Mutating a nanobody against a GmrSD N-terminal domain protein

The target was a GmrSD restriction endonucleases N-terminal domain-containing protein from Hyphomicrobiales.

Target sequence: MTDLFTALEDSDVVAQVVDEARREARYIVTDFTFEIITTKFREEAESEGDIYVPDYQRKLAWTEAQQSYLIESLILRYPIPPLFFYDIRGRLEIVDGTQRVRSMVRFARGDLALQKLEKLDILNGFHFDQLPEPVRLRLNNTPVRAFVLDDATEAGLRADLFRRLKHVRPDASGRRSSQRCIQRRLHGFDCGMCRI

Starting nanobody, numbered sequentially: QVQLVESGGGLVQAGGSLRLSCAASERTFSDYFMGWFRQAPGKEREFVAAINADGDDTDYADSVKGRFTISRDNNKNTISLQMNSLKPEDTAVYYCAADRFAETPEGLEYADHWGQGTQVTVSS

Backbone model:
């Protein structure tokens, strides 16, 4: 037999557990511009706000065609997967997005000539400094979604948060929405996010 | 939507070999990261192997290193998984995945394109 006070205390305990779990999964959603990302990237992070690749990260290399496809998507402001950073004492360690960031940096520095572009095929062969100024300015100001995970977040919780947040982007295709909905079946709003 | 179709699954004795294939039916995947995942009954889907667009960079789960080899043939628009020294714990449904933005095995888990799966059963 559960009396009213016991039921209220159980409700308070549940609320406290939920609230504590929410504090453990802390992150910030922000948009960095293409320009900020390419300016803040460092091979060796030394200052607050520096973006860097951790030594332990396994990375599969992208081809220049893959790098160019990312740049085309940014010029067109098409959806790309969000970046994931771990905030370690004010420095941003890349959790996911190393090849995307390296592609942006490589293009901004003039080290990539665009190739195999399908929609913007007129830009094939172009380096960054050869873009028309309006295109270059717009690219520099293109927002890139980023999730910045708190350094207090435990590794297991970071992995779970990453799994839940990955590929949360506006869907330009119904088929991609359906696939995201299948992969997000654990969230109460997952089907709503898969709608177009 | 691009369709990926796996083939080559079946029943095999422990210690045996199988070769899985994954073909795209409607478009070229030469600019995609691709890979294989597997899911045993009652378990979460797990990474098996990944290959970059050029086919010259690969990654494997520790449990299959030295036994499994991923390869791709961009002229035939296919990837393959050669599975040697098979063990009963390799029994699972094997899925092919492809994505344009994937960079790691973890990222490929959320790929835009997945096949329907092919069953591999390794008997004792």
């Amino acid at each position: 037999m559960t009396d009213l006070f016991t039921a209220l205390e159980d409700s308070d305990v549940v609320a406290q557990v939920v609230d504590e779990a929410r504090r453990e999964a802390r992150y910030i959603v922000t948009d960095f511009t293409f320009e900020i990302i390419t300016t803040k990237f460092r091979e060796e992070a030394e200052s607050e706000g520096d973006i860097y690749v951790p030594d332990y990260q396994r990375k599969l290399a992208w081809t220049e065609a893959q790098q160019s496809y990312l740049i085309e998507s940014l010029i067109l402001r098409y959806p790309i997967p969000p970046l994931f950073f771990y905030d370690i004492r004010g420095r941003l360690e890349i959790v996911d997005g190393t090849q995307r960031v390296r592609s942006m940096v490589r293009f901004a520095r003039g080290d990539l000539a665009l190739q195999k572009l399908e929609k913007l095929d007129i830009l094939n062969g172009f380096h960054f400094d050869q873009l028309p100024e309006p295109v270059r300015l717009r690219l520099n100001n293109t927002p890139v979604r980023a999730f910045v995970l708190d350094d207090a977040t435990e590794a297991g919780l970071r992995a779970d948060l990453f799994r839940r947040l990955k590929h949360v982007r506006p869907d330009a295709s119904g088929r991609r929405s359906s696939q995201r909905c299948i992969q997000r079946r654990l969230h109460g709003f997952d089907c709503g996010m898969c709608r177009i | 939507q691009v369709q990926l179709v796996e083939s080559g699954g079946g029943l095999v004795q422990a210690g045996g070999s199988l070769r899985l294939s994954c073909a795209a039916s409607e478009r070229t995947f030469s600019d995609y990261f691709m890979g294989w995942f597997r899911q045993a009954p009652g378990k979460e889907r797990e990474f098996v192997a990944a290959i970059n667009a050029d086919g010259d960079d690969t990654d494997y789960a520790d449990s299959v290193k030295g036994r499994f080899t991923i390869s791709r043939d961009n002229n035939k628009n296919t990837i393959s998984l050669q599975m040697n020294s098979l063990k009963p714990e390799d029994t699972a449904v094997y899925y092919c995945a492809a994505d344009r933005f994937a960079e790691t095995p973890e990222g490929l888990e959320y790929a835009d394109h997945w096949g329907q799966g092919t069953q591999v059963t390794v008997s004792s």

Every structure and binding outcome here was predicted by computer, and none was measured.

1. The first candidate carried F101M in CDR3, where the phenylalanine lay against target Y69, L70, I80 and P81. With the starting design as the template, the mutation kept predicted affinity at about baseline. Methionine reached the same residues plus target W62, suggesting that this hydrophobic patch did not require an aromatic ring. The template stayed unchanged.

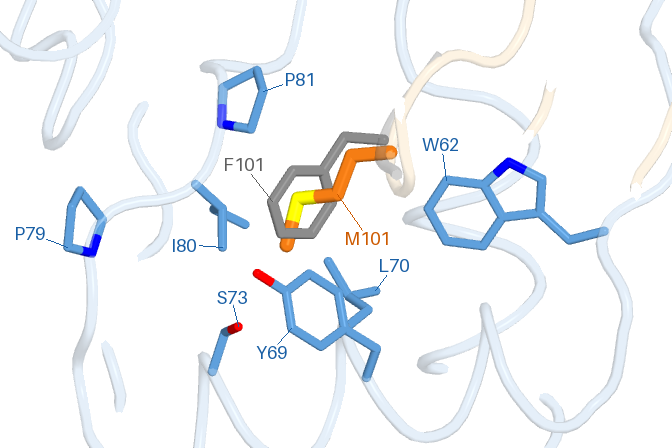
F101M beside target W62, Y69, L70, I80 and P81, with the old side chain gray, the new one orange and target residues blue. Each close-up shows one of several predicted models, with close polar atoms joined by dashes; the text follows the consensus of the predictions, so the two can differ.

2. In A53S/Y110E/D112E, the CDR2 alanine had touched target Q66. In CDR3, Y110 had rested on target K166 and H167 and hydrogen-bonded to the R163 backbone, while D112 had grazed target R169. Predicted association was on par with the template, which was retained. S53 hydrogen-bonded to target T63 and Q66, E110 kept only target K166, and E112 had no lasting partner. Gains and losses may have cancelled.

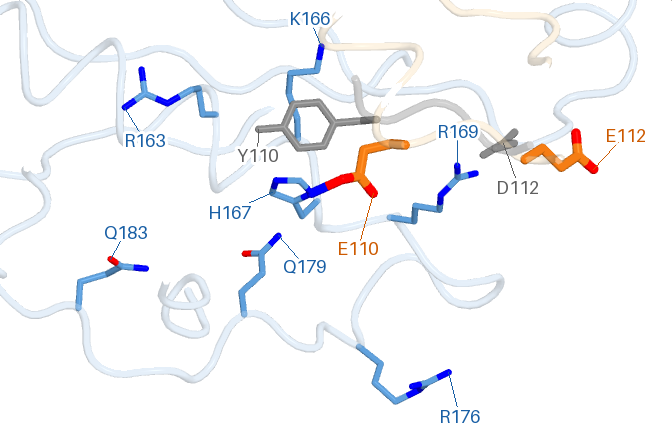
Y110E and D112E with target R163, K166, H167 and R169.

3. D59E/R100M/E106V altered a CDR2 aspartate touching target L60, a CDR3 arginine lying on target Y69 and salt-bridged to E118, and a CDR3 glutamate without a steady partner. The variant was predicted to be far less able to bind and was dropped. It could not be placed reliably on the target, so losing the salt bridge was only one possible cause.

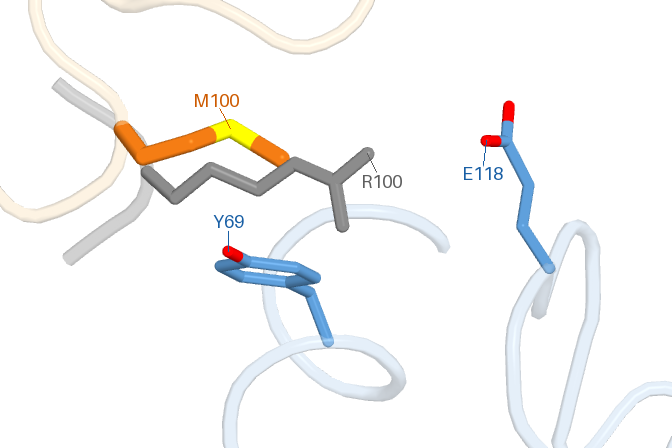
Binder mutation R100M with target Y69 and E118.

4. The binder was changed by F33N in CDR1, where the ring had leaned on target L60. What followed was enhanced predicted binding. Asparagine kept that contact and added a hydrogen bond to target Q66, which phenylalanine's side chain could not offer and which probably helped. As the binder resettled, its A50 reached target L60 and its F101 reached target W62. F33N entered the template.

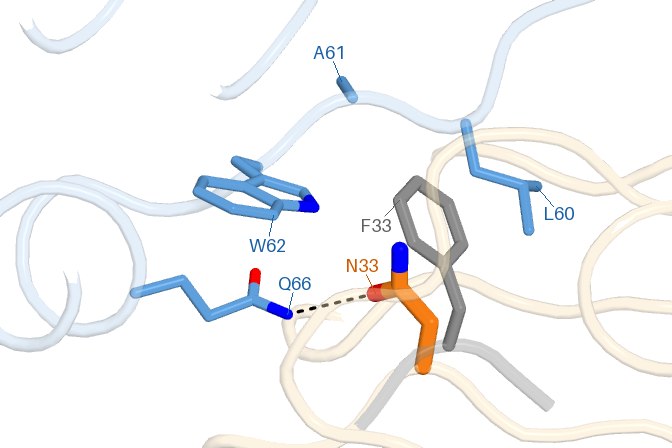
F33N with target L60, A61, W62 and Q66.

5. T28H/I51Y/D112Y replaced CDR1 and CDR2 residues that made no lasting target contact, along with a CDR3 aspartate now salt-bridged to target R169. Relative to the template, the modelled interaction became much weaker, and the set was discarded. Y112 lay against target R169 and hydrogen-bonded to it, while H28 and Y51 stayed off the interface. The lost charge pair, or crowding within the nanobody by Y51, might have been responsible.

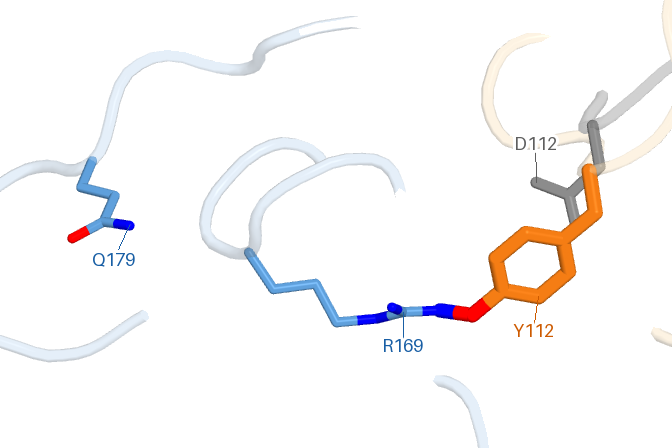
D112Y with target R169 and Q179.

6. T58I/F101M paired a noncontacting CDR2 position with the CDR3 ring that covered target W62, Y69, L70, I80 and P81. Against the template baseline, the pair raised predicted affinity, and both were carried forward. I58 found no partner, and M101 kept target W62, Y69 and L70. Elsewhere, binder D57 gained a salt bridge to target K59, and the backbone of binder R100 bonded to target Q66. Repositioning may have helped, but neither mutation could take sole credit, as F101M had been tested alone only on the earlier template.

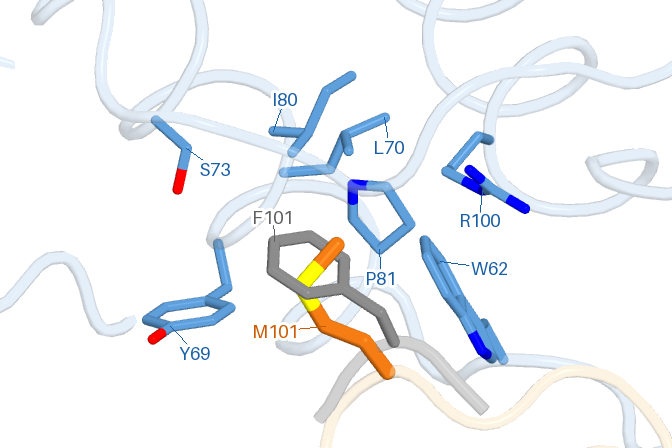
F101M with target W62, Y69, L70, I80 and P81.

7. G107I put a branched side chain on a CDR3 glycine that had no stable target contact. For this candidate, predicted association was disfavored, and glycine stayed. I107 reached target D96 and F162, but binder L108 left target L60, and binder E103 came near the like-charged target D96. The added contacts apparently did not repay the disturbance to the loop.

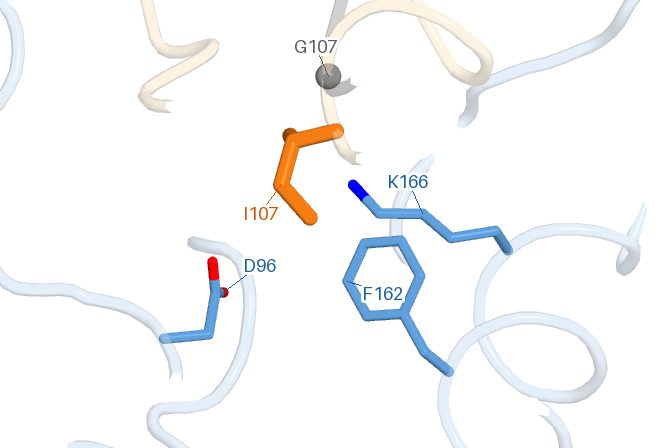
G107I with target D96, F162 and K166.

8. A50F/D57V/D99Y changed two CDR2 residues that touched target L60, of which D57 also paired with target K59 and hydrogen-bonded to the A61 backbone. D99 in CDR3 had no regular partner. The variant was expected to be much less able to bind and was set aside. F50 made no steady contact, V57 only brushed target K59, and Y99 only brushed target Q66. Binder N33 and N52 also left target L60, suggesting a wider loss of fit along that loop.

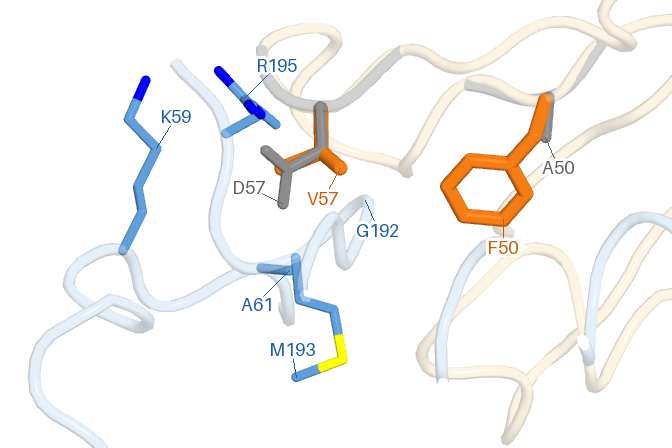
D57V and A50F near target K59 and A61, with the old binder superimposed on the new pose.

9. The next change was N52V/D54Q/E103N. In CDR2, N52 had touched target L60 and bonded to the A61 backbone, and D54 had skimmed target T63. In CDR3, E103 had bonded to the backbone of target T98 and Q99 and formed a salt bridge with target R100. Severe impairment of predicted binding followed, and the template was kept. No dependable complex emerged, although removing the polar anchors at binder positions 52 and 103 was a plausible cause.

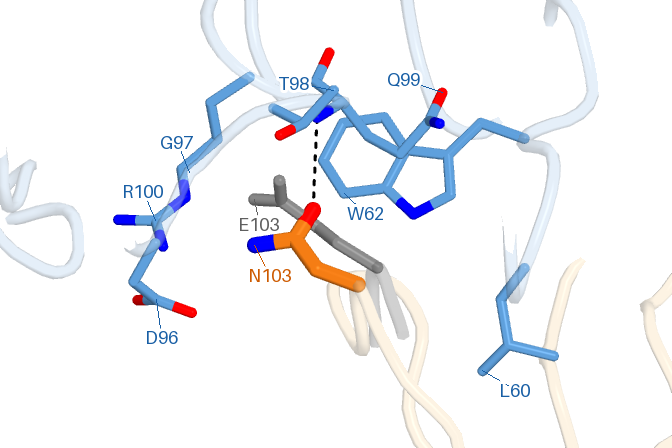
E103N with target W62, G97, T98, Q99 and R100.

10. R100K/A102S/L108Y lay entirely in CDR3, where the arginine had engaged target Q66, Y69 and E118, the alanine backbone had bonded to target W62, and the leucine had met target L60. The computed interaction was far weaker than the template's, so none was kept. K100 held target Q66 and Y69 but lost the E118 salt bridge, S102 preserved the backbone bond, and Y108 scarcely reached target L60. Conserving charge did not conserve the ion pair, which may have contributed.

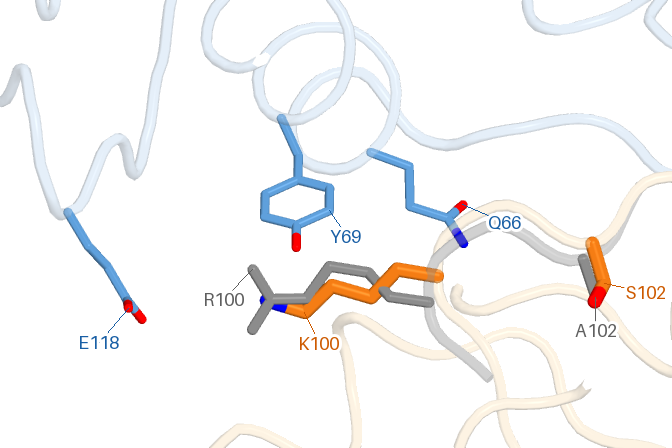
Binder mutations R100K and A102S with target Q66, Y69 and E118.

11. E103D shortened the CDR3 acid that sat against target W62, G97, Q99 and R100. The mutation left predicted affinity near the template's baseline and was not adopted. Aspartate lost the contact with target W62 but kept the bonds to the T98 and Q99 backbone and the salt bridge to target R100. The carboxylate therefore seemed to matter more than chain length, consistent with acids suiting the exposed backbone NH groups at the start of a helix.

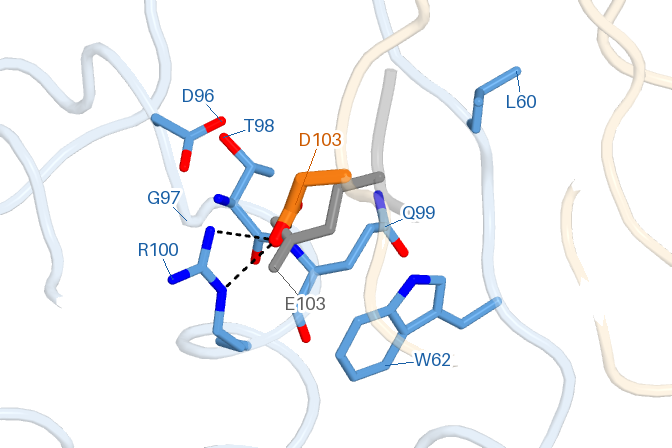
E103D with target W62, G97, T98, Q99 and R100.

12. D31V replaced a CDR1 aspartate that touched target A65, paired with target K116 and bonded through its backbone to target Q66. Modelled association was disfavored relative to the template, and aspartate was retained. Valine kept only the backbone bond. The likely cost was the salt bridge, which a nonpolar side chain could not form.

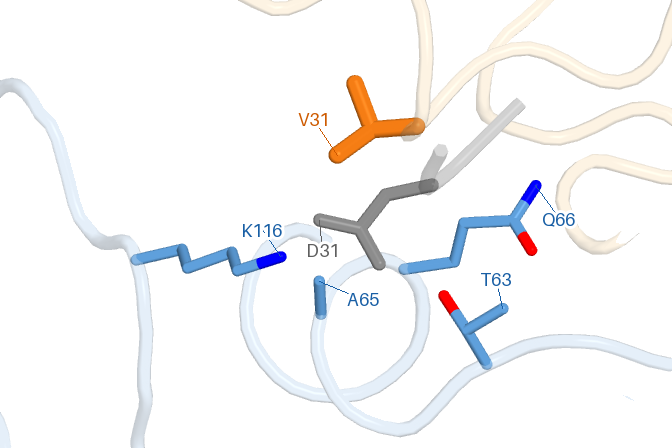
D31V with target T63, A65, Q66 and K116.

13. In T28S/N33T/Y110E, CDR1 residue T28 had no steady partner, N33 had engaged target L60 and Q66, and Y110 in CDR3 had rested on target H167. The variant was predicted to be better able to bind and became the template. S28 remained free, T33 preserved both of asparagine's interactions, and E110 hardly met target H167. Binder M101 gained target I80, E103 bonded to the backbone of target R100, and E106 reached target K166. A better-seated CDR3 might explain the gain, though no mutation was isolated.

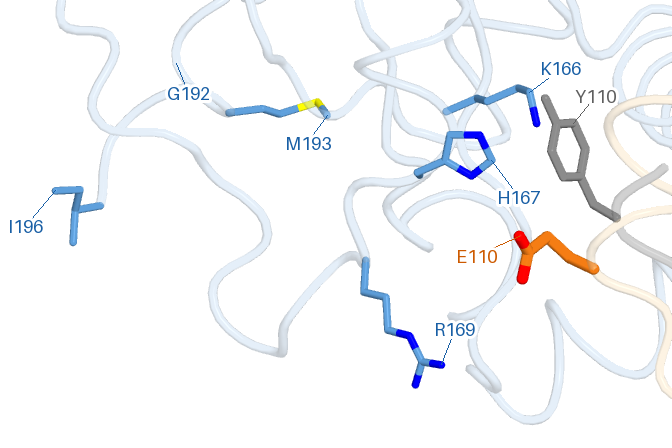
Y110E with target K166, H167 and R169.

14. The binder was changed by N52H in CDR2, where asparagine had contacted target L60 and hydrogen-bonded to the A61 backbone. Predicted binding was greatly impaired, so asparagine stayed. Histidine merely grazed target R58, and hydrogen bonds from binder T33, D57 and A102 to target Q66, A61 and W62, respectively, disappeared. The larger ring probably did not fit and displaced the surrounding interface.

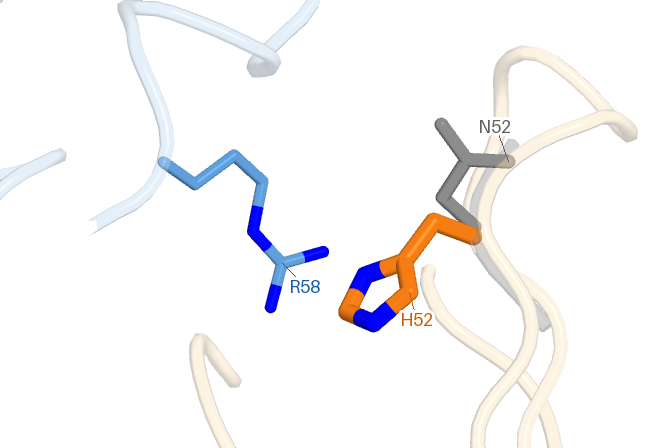
N52H near target R58, with the old binder superimposed on the new pose.

15. D57F/T104F replaced the CDR2 aspartate that touched target L60 and bonded to the A61 backbone, and a CDR3 threonine lightly contacting target L60 and D96. The pair made the predicted interaction much weaker and was rejected. F57 lay against target R58, A61 and I196 without the hydrogen bond, while F104 only skimmed target A61 and M193. Binder D59 also lost its salt bridge to target R58. Aromatic bulk seemed a poor substitute for these polar contacts.

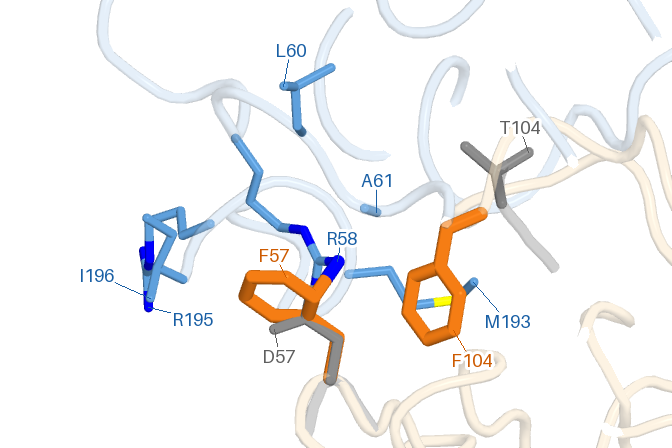
D57F and T104F near target R58, A61, M193 and I196, with the old binder superimposed on the new pose.

16. M101Y/E103L/E110Q changed CDR3 at the methionine on the target's hydrophobic patch, the glutamate anchored at target T98, Q99 and R100, and the glutamate beside target H167. Predicted affinity fell far below baseline, and the template stood. The binding arrangement was too uncertain to reveal new contacts. Losing the acid at 103, as in candidate 9, was a reasonable suspect, but both candidates carried other mutations.

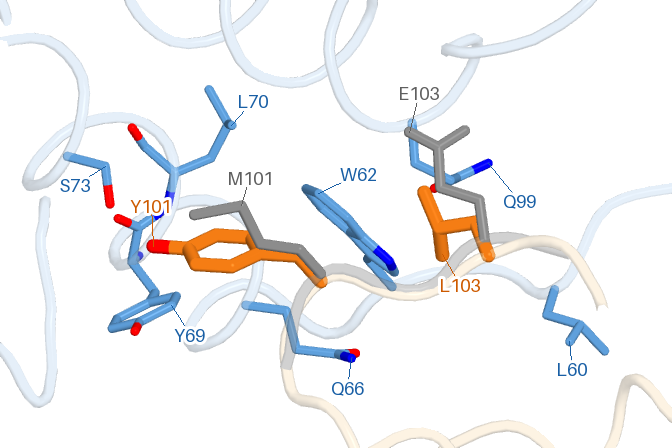
E103L and M101Y near target W62, Y69, L70 and Q99, with the variant superimposed on the earlier design's pose.

The best design was candidate 13, carrying T28S/N33T/Y110E on top of the earlier accepted mutations, or T28S/F33T/T58I/F101M/Y110E relative to the start. It was predicted to bind far better than the starting nanobody, and its interface was modelled with confidence.

Final sequence: QVQLVESGGGLVQAGGSLRLSCAASERSFSDYTMGWFRQAPGKEREFVAAINADGDDIDYADSVKGRFTISRDNNKNTISLQMNSLKPEDTAVYYCAADRMAETPEGLEEADHWGQGTQVTVSS

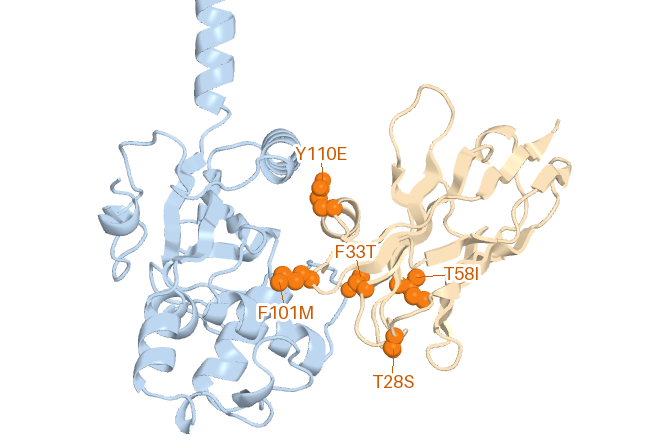
The whole final complex, with the target pale blue, the binder pale orange and side chains that differ from the start as orange spheres.

In CDR3, the predictions favored an acid at binder position 103, either glutamate or aspartate, facing the backbone of target T98 and Q99 and the charge of target R100. They favored a hydrophobic residue at 101, methionine in the best design, against target W62, Y69, L70 and I80. Arginine at binder position 100 reached target Y69 and E118, while the backbone of binder A102 bonded to target W62.

In CDR1, they favored aspartate at 31 for target K116 and a small polar residue at 33, asparagine or threonine, for target L60 and Q66. In CDR2, the preferred arrangement had N52 and D57 bonding to the backbone of target A61 and D59 pairing with target R58.

The predictions disfavored valine at binder position 31, histidine at 52 and isoleucine at 107, each tested alone. They also disfavored combinations that removed the acid at 103, replaced the arginine at 100 or put a hydrophobic residue at 57. Overall, they favored preserving well-placed hydrogen bonds and charge pairs over adding bulk.